# Mutating a minibinder against a bacterial HTH domain

A valine at the start of a target helix was the most distinctive residue of this binding site: the modelled binder met both its greasy side chain and its polar backbone. The target was a bacterial HTH cro/C1-type domain-containing protein, possibly just one domain of it, and the binder was an 85-residue minibinder.

Target sequence: MIDYSPLWETMKKKNISQYQLLKQGIDNKTLNRLKNNKNITVLTLLKLCEILDCTPNDIIYTKNKVLSV

Starting binder: GLSPREQILAEARKFAKILFRIFLMAVAPNPAPPGSSPADQRRNRARVLRAFLATVRREGEGAGAQPAELRNIRRELRRLHRALN

Computed backbone of the complex, before any changes:
Amino acid sequence: MIDYSPLWETMKKKNISQYQLLKQGIDNKTLNRLKNNKNITVLTLLKLCEILDCTPNDIIYTKNKVLSV
Amino acid sequence: GLSPREQILAEARKFAKILFRIFLMAVAPNPAPPGSSPADQRRNRARVLRAFLATVRREGEGAGAQPAELRNIRRELRRLHRALN
Repeated sequence: MIDYSPLWETMKKKNISQYQLLKQGIDNKTLNRLKNNKNITVLTLLKLCEILDCTPNDIIYTKNKVLSV
Repeated sequence: GLSPREQILAEARKFAKILFRIFLMAVAPNPAPPGSSPADQRRNRARVLRAFLATVRREGEGAGAQPAELRNIRRELRRLHRALN
């Protein structure tokens, strides 16, 4: 199960809106996939990290915390 | 400050570190069989890395990334993988 709960918390903490994601190149289809916990591409995840200046752990919850190092 | 060349290399390393963390997320759903030796675990990670690098190349080419940029990122991913093993 994919869980993007960290993404929404990161956006709230950094005061970044979904509209700002759209302006920076995250299209509506991708935003809908994120809202519905669907798969996204590797490059989309990279782009989100770039826009939000964060790590993948700040976007996707994983049971394995390897990425937290 | 950094020269333009050094800035470009620093960006490639930054992206490679993020992609390496994403690669590690790909390893979790593709585990080595239970009871695997350390050597088997390394071979499994190498197999997953090869599939991941192919994905990065295809997605990068589809997004219009420059071949040199992709080459630098993939080189840094391989360096990070070697350090893991």

Nothing was measured in a lab: the structures were computed, and each effect was judged by how a prediction model rated the interface.

That valine, Val42, belonged to a largely hydrophobic target surface that included Leu43, Leu45, Leu46, Cys49 and Pro56, with Glu50 alongside. The binder's first helix lay across this surface and reached the target's C-terminal tail at Leu67, while its second helix met the stretch from Thr41 to Leu43. Each trial made one mutation in the current lead, meaning the best design so far, and was compared with it.

Trial 1. The mutation p.Glu59Leu, in the binder's second helix, made predicted binding far weaker. Glu59 had rested against target Thr41, Val42 and Leu43 and hydrogen-bonded to the backbone of the latter two. Backbone amides at the start of a helix lack their usual partners, so a carboxylate suits them well. Leucine cannot accept those bonds, which may be why the variant could not be placed reliably on the target.

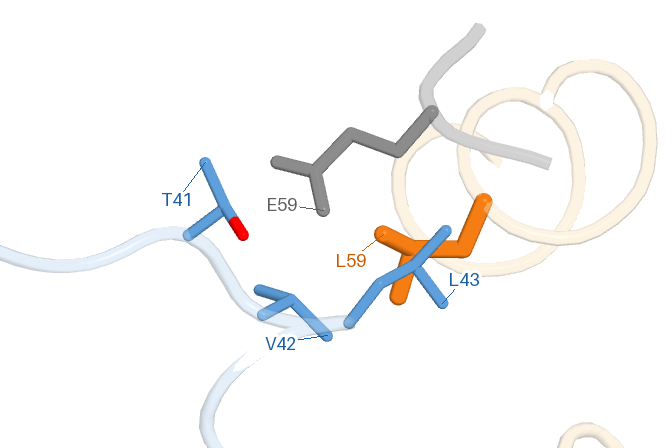
Close-up of p.Glu59Leu overlaid on the earlier pose, with the old side chain in gray, the new one in orange, and target Thr41, Val42 and Leu43 in blue. Each close-up shows one of several predicted models, with close polar atoms joined by dashes; the text goes by what most predictions agree on, which may be fewer bonds.

Trial 2. With p.Glu59Met at the same position, the design was predicted to bind far worse. Methionine is unbranched and flexible like glutamate, but it is a poor hydrogen-bond partner for the backbone of target Val42 and Leu43. No dependable binding mode emerged, suggesting that reach alone could not replace the carboxylate.

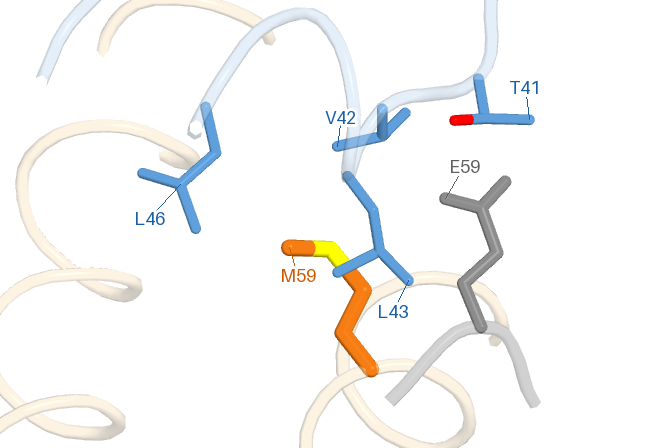
Binder p.Glu59Met beside target Thr41, Val42, Leu43 and Leu46.

Trial 3. In the first helix, p.Ile22Tyr was predicted to be strongly deleterious. Ile22 had nestled among target Val42, Leu45 and Pro56, in the middle of the hydrophobic surface. The variant's placement was too uncertain to read new contacts from, but a large ring tipped with a hydroxyl probably fitted poorly in that nonpolar space.

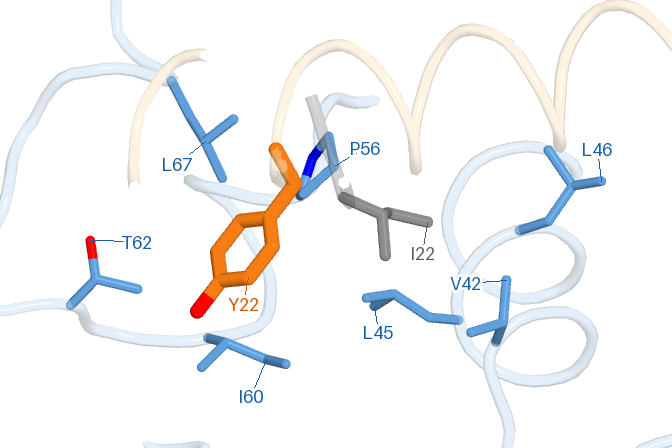
Binder p.Ile22Tyr overlaid on the earlier pose, among target residues including Val42, Leu45 and Pro56.

Trial 4. Predicted binding was much weaker after p.Phe52Val, in the second helix. The phenylalanine ring had leaned on target Val42, and without it the model found no convincing arrangement of the complex. Valine is also hydrophobic, but it is much shorter and may have been unable to span the gap.

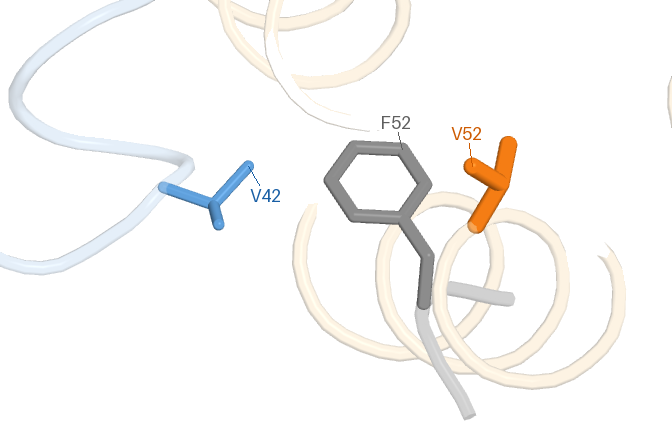
Binder p.Phe52Val superimposed on the earlier pose, next to target Val42.

Trial 5. The first-helix variant p.Ile22Leu was predicted to bind far worse. Leucine has the same atoms as isoleucine, with the branch one carbon farther from the backbone, yet the packing against target Val42, Leu45 and Pro56 gave way to an uncertain complex. Taken with the tyrosine result, this suggested that the position depended on shape as well as hydrophobicity.

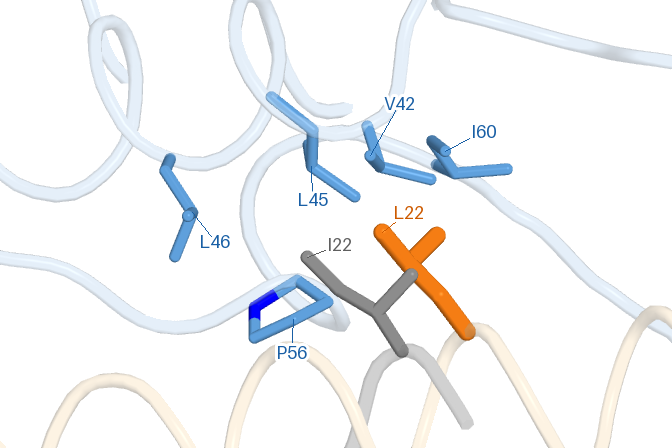
Binder p.Ile22Leu with target Val42, Leu45, Leu46, Pro56 and Ile60.

Trial 6. Back in the second helix, p.Phe52Leu was predicted to be highly deleterious. Leucine preserved more bulk than valine had, but this binder also lacked a trustworthy position on the target. The contact with target Val42, or the binder's own packing around it, may have needed the length and flat face of the ring.

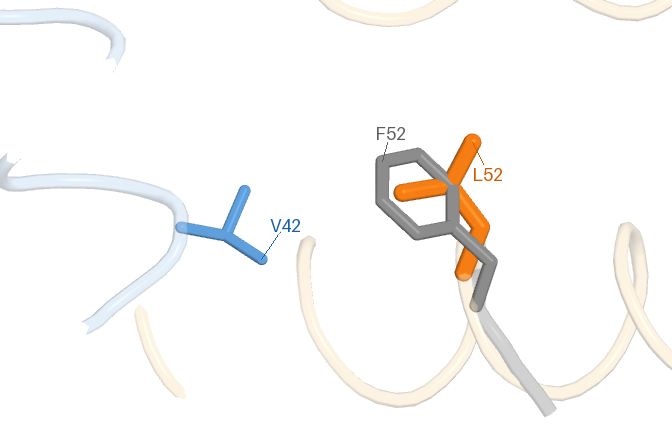
Target Val42 and binder p.Phe52Leu, with the variant overlaid on the earlier pose.

Trial 7. Introducing p.Leu24Tyr into the first helix left predicted binding much weaker. Leu24 had made a simple aliphatic contact with Leu67 in the target's tail. A longer, more polar aromatic side chain may have crowded the tail, although the modelled complex was too doubtful to confirm this.

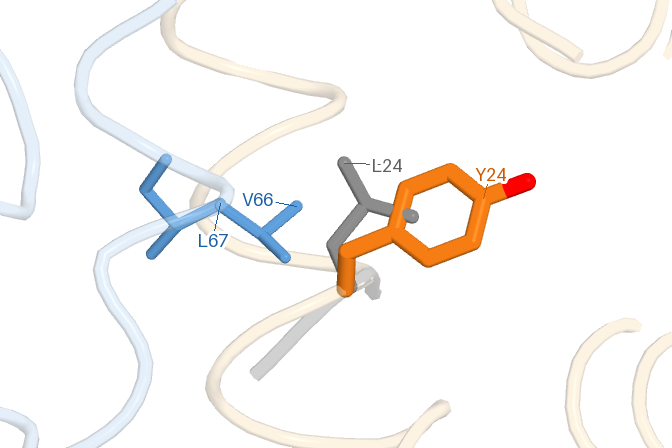
Binder p.Leu24Tyr placed on the earlier pose, near target Val66 and Leu67.

Trial 8. A design carrying p.Ala63Ile, in the second helix, was predicted to bind much worse, so the starting sequence remained the current lead. Ala63 had only grazed target Leu43, one helical turn from binder Glu59. The isoleucine variant settled into no reliable binding mode. Perhaps there was little room for a branched side chain: a light contact need not mean an empty pocket.

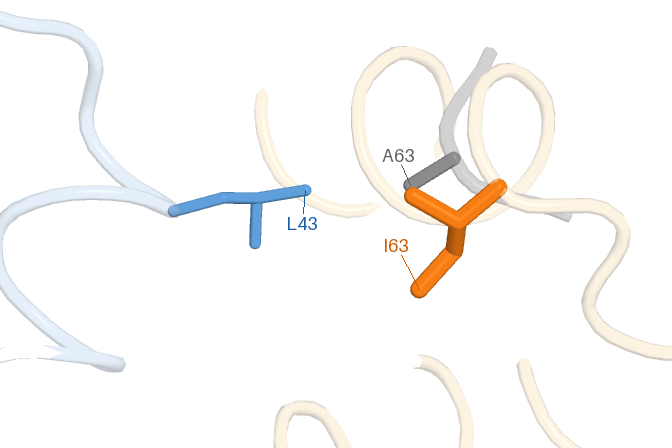
Binder p.Ala63Ile superimposed on the earlier pose, beside target Leu43.

Trial 9. The mutation p.Arg21Gln, in the first helix, made predicted binding far stronger, and the variant became the current lead. Arginine had lain against target Thr55 and Pro56, whereas glutamine kept only Pro56. A shorter, uncharged side chain may have sat more comfortably there, but the contacts alone did not explain so large a gain.

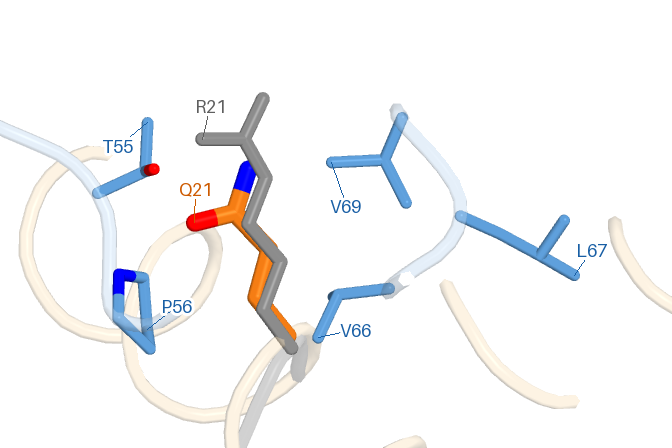
Binder p.Arg21Gln with target Thr55, Pro56, Val66, Leu67 and Val69.

Trial 10. At the end of the first helix, p.Pro29Ser was predicted to be beneficial and was carried forward. Proline had made no consistent contact with the target, while serine brushed Asn64, Lys65 and Val66 in its tail. Elsewhere, a salt bridge between binder Lys14 and target Glu50 disappeared. With the new contacts so faint, the benefit may have come from freeing the backbone of proline's rigid ring.

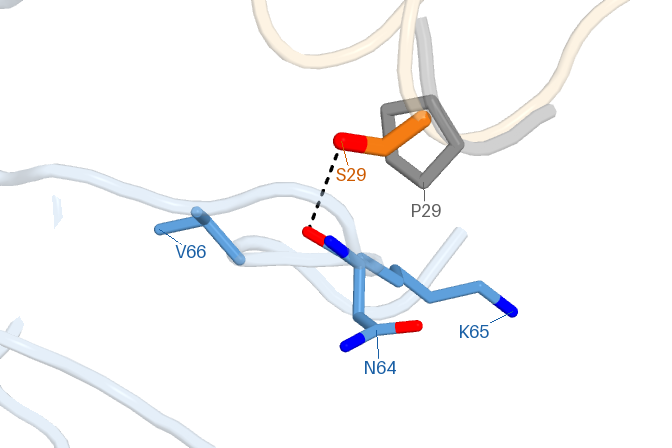
Binder p.Pro29Ser near target Asn64, Lys65 and Val66, with the old binder overlaid on the new pose.

Trial 11. With p.Gln21Trp in the first helix, the design was predicted to bind worse, and glutamine stayed. Tryptophan retained the contact with target Pro56 and added Thr55, Val66, Ser68 and Val69. Binder Phe20 also gained target Val69, and binder Leu24 gained target Val66. The extra packing was mostly against the tail, which may be too mobile to repay it. Both arginine and tryptophan reached Thr55 and fared worse than glutamine, hinting that a smaller residue suited this spot.

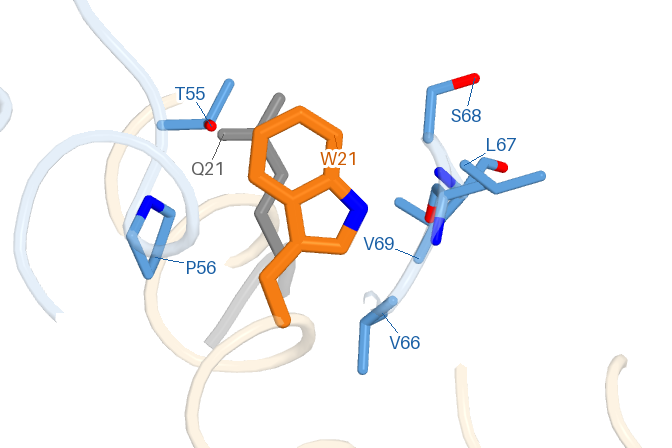
Binder p.Gln21Trp with target Thr55, Pro56 and the tail from Val66 to Val69.

Trial 12. Predicted binding was weaker after p.Asn30Gly, in the loop following the first helix, and the mutation was dropped. Asparagine had lightly touched target Leu67 and Val69, whereas glycine made no lasting contact. Losing that touch could have mattered, as could the extra flexibility that glycine gives a loop.

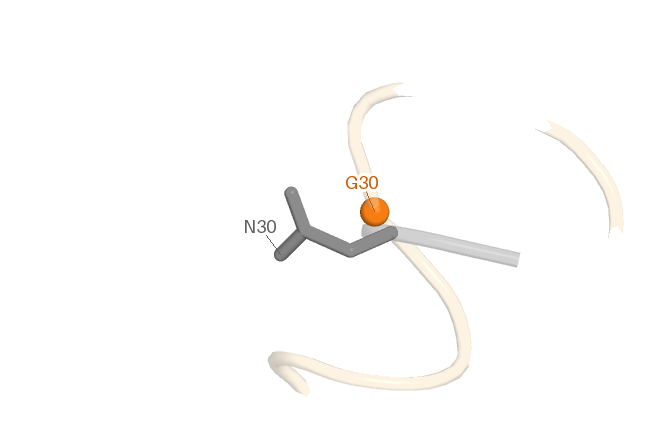
Binder p.Asn30Gly, with the old binder overlaid on the new pose and no target residue near enough to draw.

Trial 13. At the end of the first helix, p.Ser29Lys was predicted to be neutral, so the current lead kept serine. Lysine gave up the faint contacts with target Asn64, Lys65 and Val66, while binder Met25 picked up target Val66. That such different side chains did about equally well supported the idea that removing proline had been the useful change.

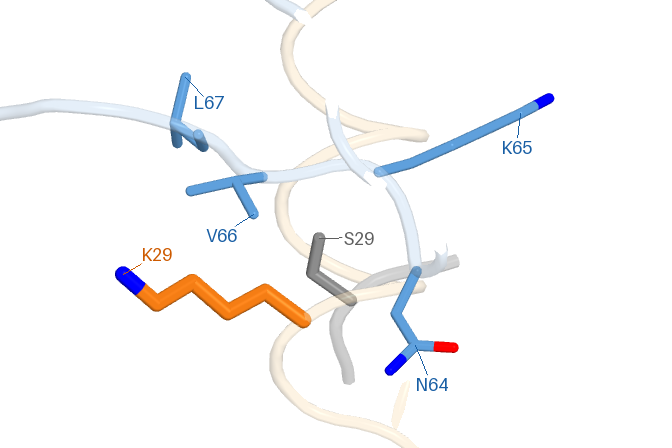
Binder p.Ser29Lys alongside target Asn64, Lys65, Val66 and Leu67.

Trial 14. The second-helix variant p.Phe52Ala was predicted to bind far worse and was set aside. Alanine left only a methyl group where the ring had met target Val42, and the binder's placement became uncertain. As with valine and leucine, a smaller aliphatic side chain apparently could not do the ring's job.

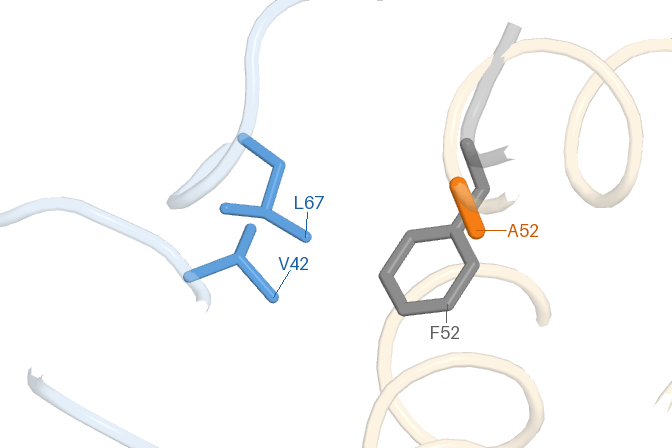
Binder p.Phe52Ala overlaid on the earlier pose, with target Val42 and Leu67.

Trial 15. Introducing p.Phe15Lys into the first helix made predicted binding stronger, and the mutation joined the current lead. Phenylalanine had pressed against target Leu46 and Glu50, putting a nonpolar ring beside a charged group. Lysine kept the Leu46 contact and formed a salt bridge with Glu50. Its hydrocarbon stem and positive tip plausibly suited this border between greasy and acidic surfaces.

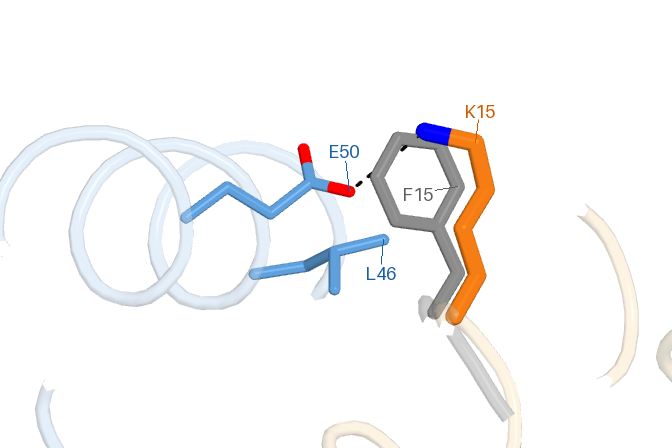
Binder p.Phe15Lys with target Leu46 and Glu50.

Trial 16. In the second helix, p.Glu59Ile was predicted to be strongly deleterious and was not kept. Isoleucine still touched target Thr41 and Leu43, but the backbone hydrogen bonds and the Val42 contact were gone. Binder Ile22 and Phe52 lost their hold on target Val42 as well. This suggested that the glutamate helped position the surrounding hydrophobic packing, which would also fit the leucine and methionine results.

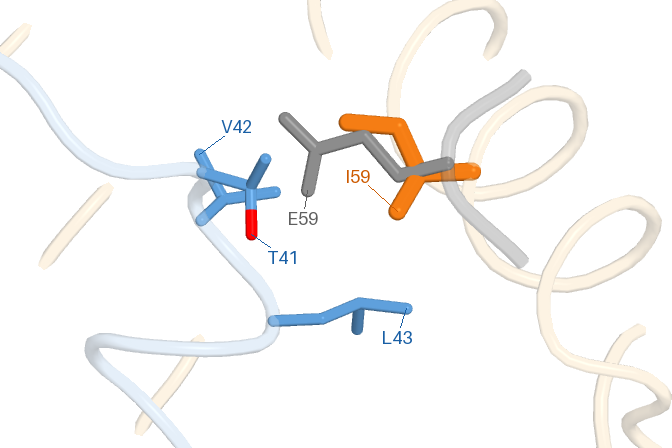
Binder p.Glu59Ile beside target Thr41, Val42 and Leu43.

Trial 17. Predicted binding was about the same with p.Ile18Val, in the first helix, and the current lead was unchanged. Ile18 had been resting on target Leu46 and Cys49. Valine kept both and also met Pro56, so the interface seemed able to adjust to a side chain one carbon smaller.

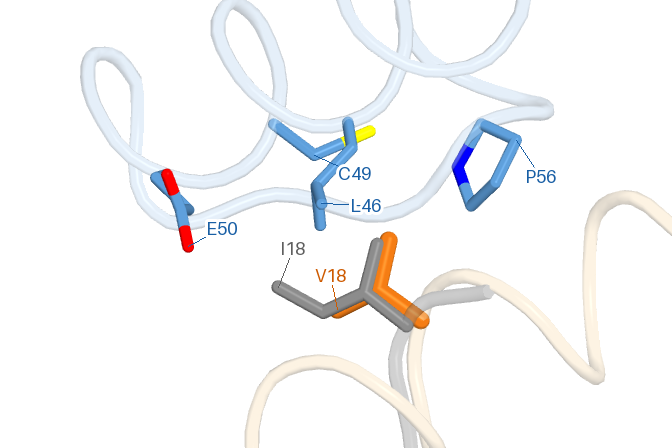
Binder p.Ile18Val with target Leu46, Cys49, Glu50 and Pro56.

Trial 18. At the same position, p.Ile18Met was predicted to be deleterious, so isoleucine stayed. Methionine preserved the contacts with target Leu46 and Cys49 and added Pro56, while binder Ile22 gained target Leu46. Valine had touched the same residues as methionine without penalty, so the contacts did not explain the difference. A compact, branched side chain may have fitted better than a long, flexible one.

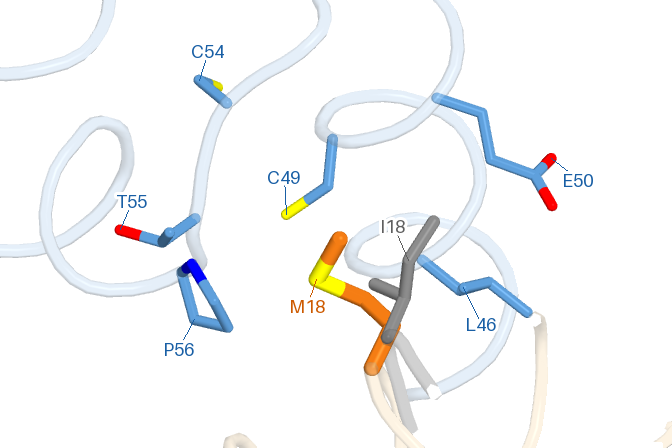
Binder p.Ile18Met among target residues including Leu46, Cys49 and Pro56.

The best design overall came from trial 15 and combined p.Arg21Gln, p.Pro29Ser and p.Phe15Lys. It was predicted to bind far better than the starting binder, and its interface was modelled with confidence.

Final binder: GLSPREQILAEARKKAKILFQIFLMAVASNPAPPGSSPADQRRNRARVLRAFLATVRREGEGAGAQPAELRNIRRELRRLHRALN

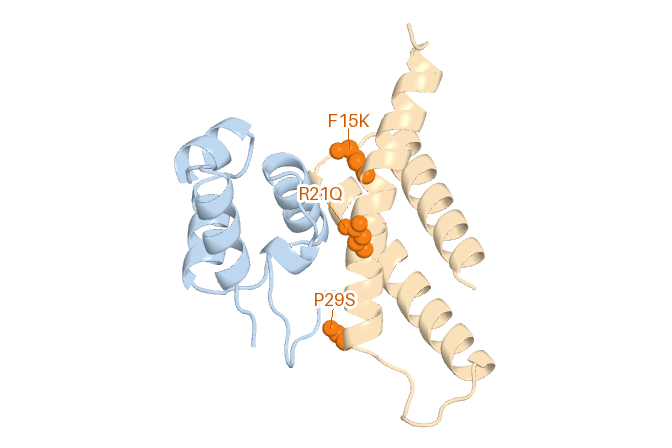
The whole final complex, with the target in pale blue, the binder in pale orange and the side chains that differ from the start as orange spheres.

For this target, the predictions favored a closely fitted hydrophobic center with specific polar partners around it. Binder Ile22 and Phe52 met the side chain of target Val42, while binder Glu59 hydrogen-bonded to the backbone of Val42 and Leu43. Every replacement tried at these binder positions made predicted binding far weaker, pointing to isoleucine's shape at 22, a large ring at 52 and a carboxylate at 59. Position 18 suited a compact, branched residue, either isoleucine or valine, against target Leu46 and Cys49. Binder Leu19, Met25 and Ala51 supplied further packing in the final model but were not tested.

Around that center, the predictions favored lysine at binder position 15 to pair with target Glu50, glutamine at 21 against target Pro56, and serine or lysine over proline at 29. They argued against arginine or tryptophan at 21, methionine at 18, tyrosine at 24, glycine at 30 and isoleucine at 63, and repeatedly against trading the hydrogen bonds of Glu59 for a greasier side chain.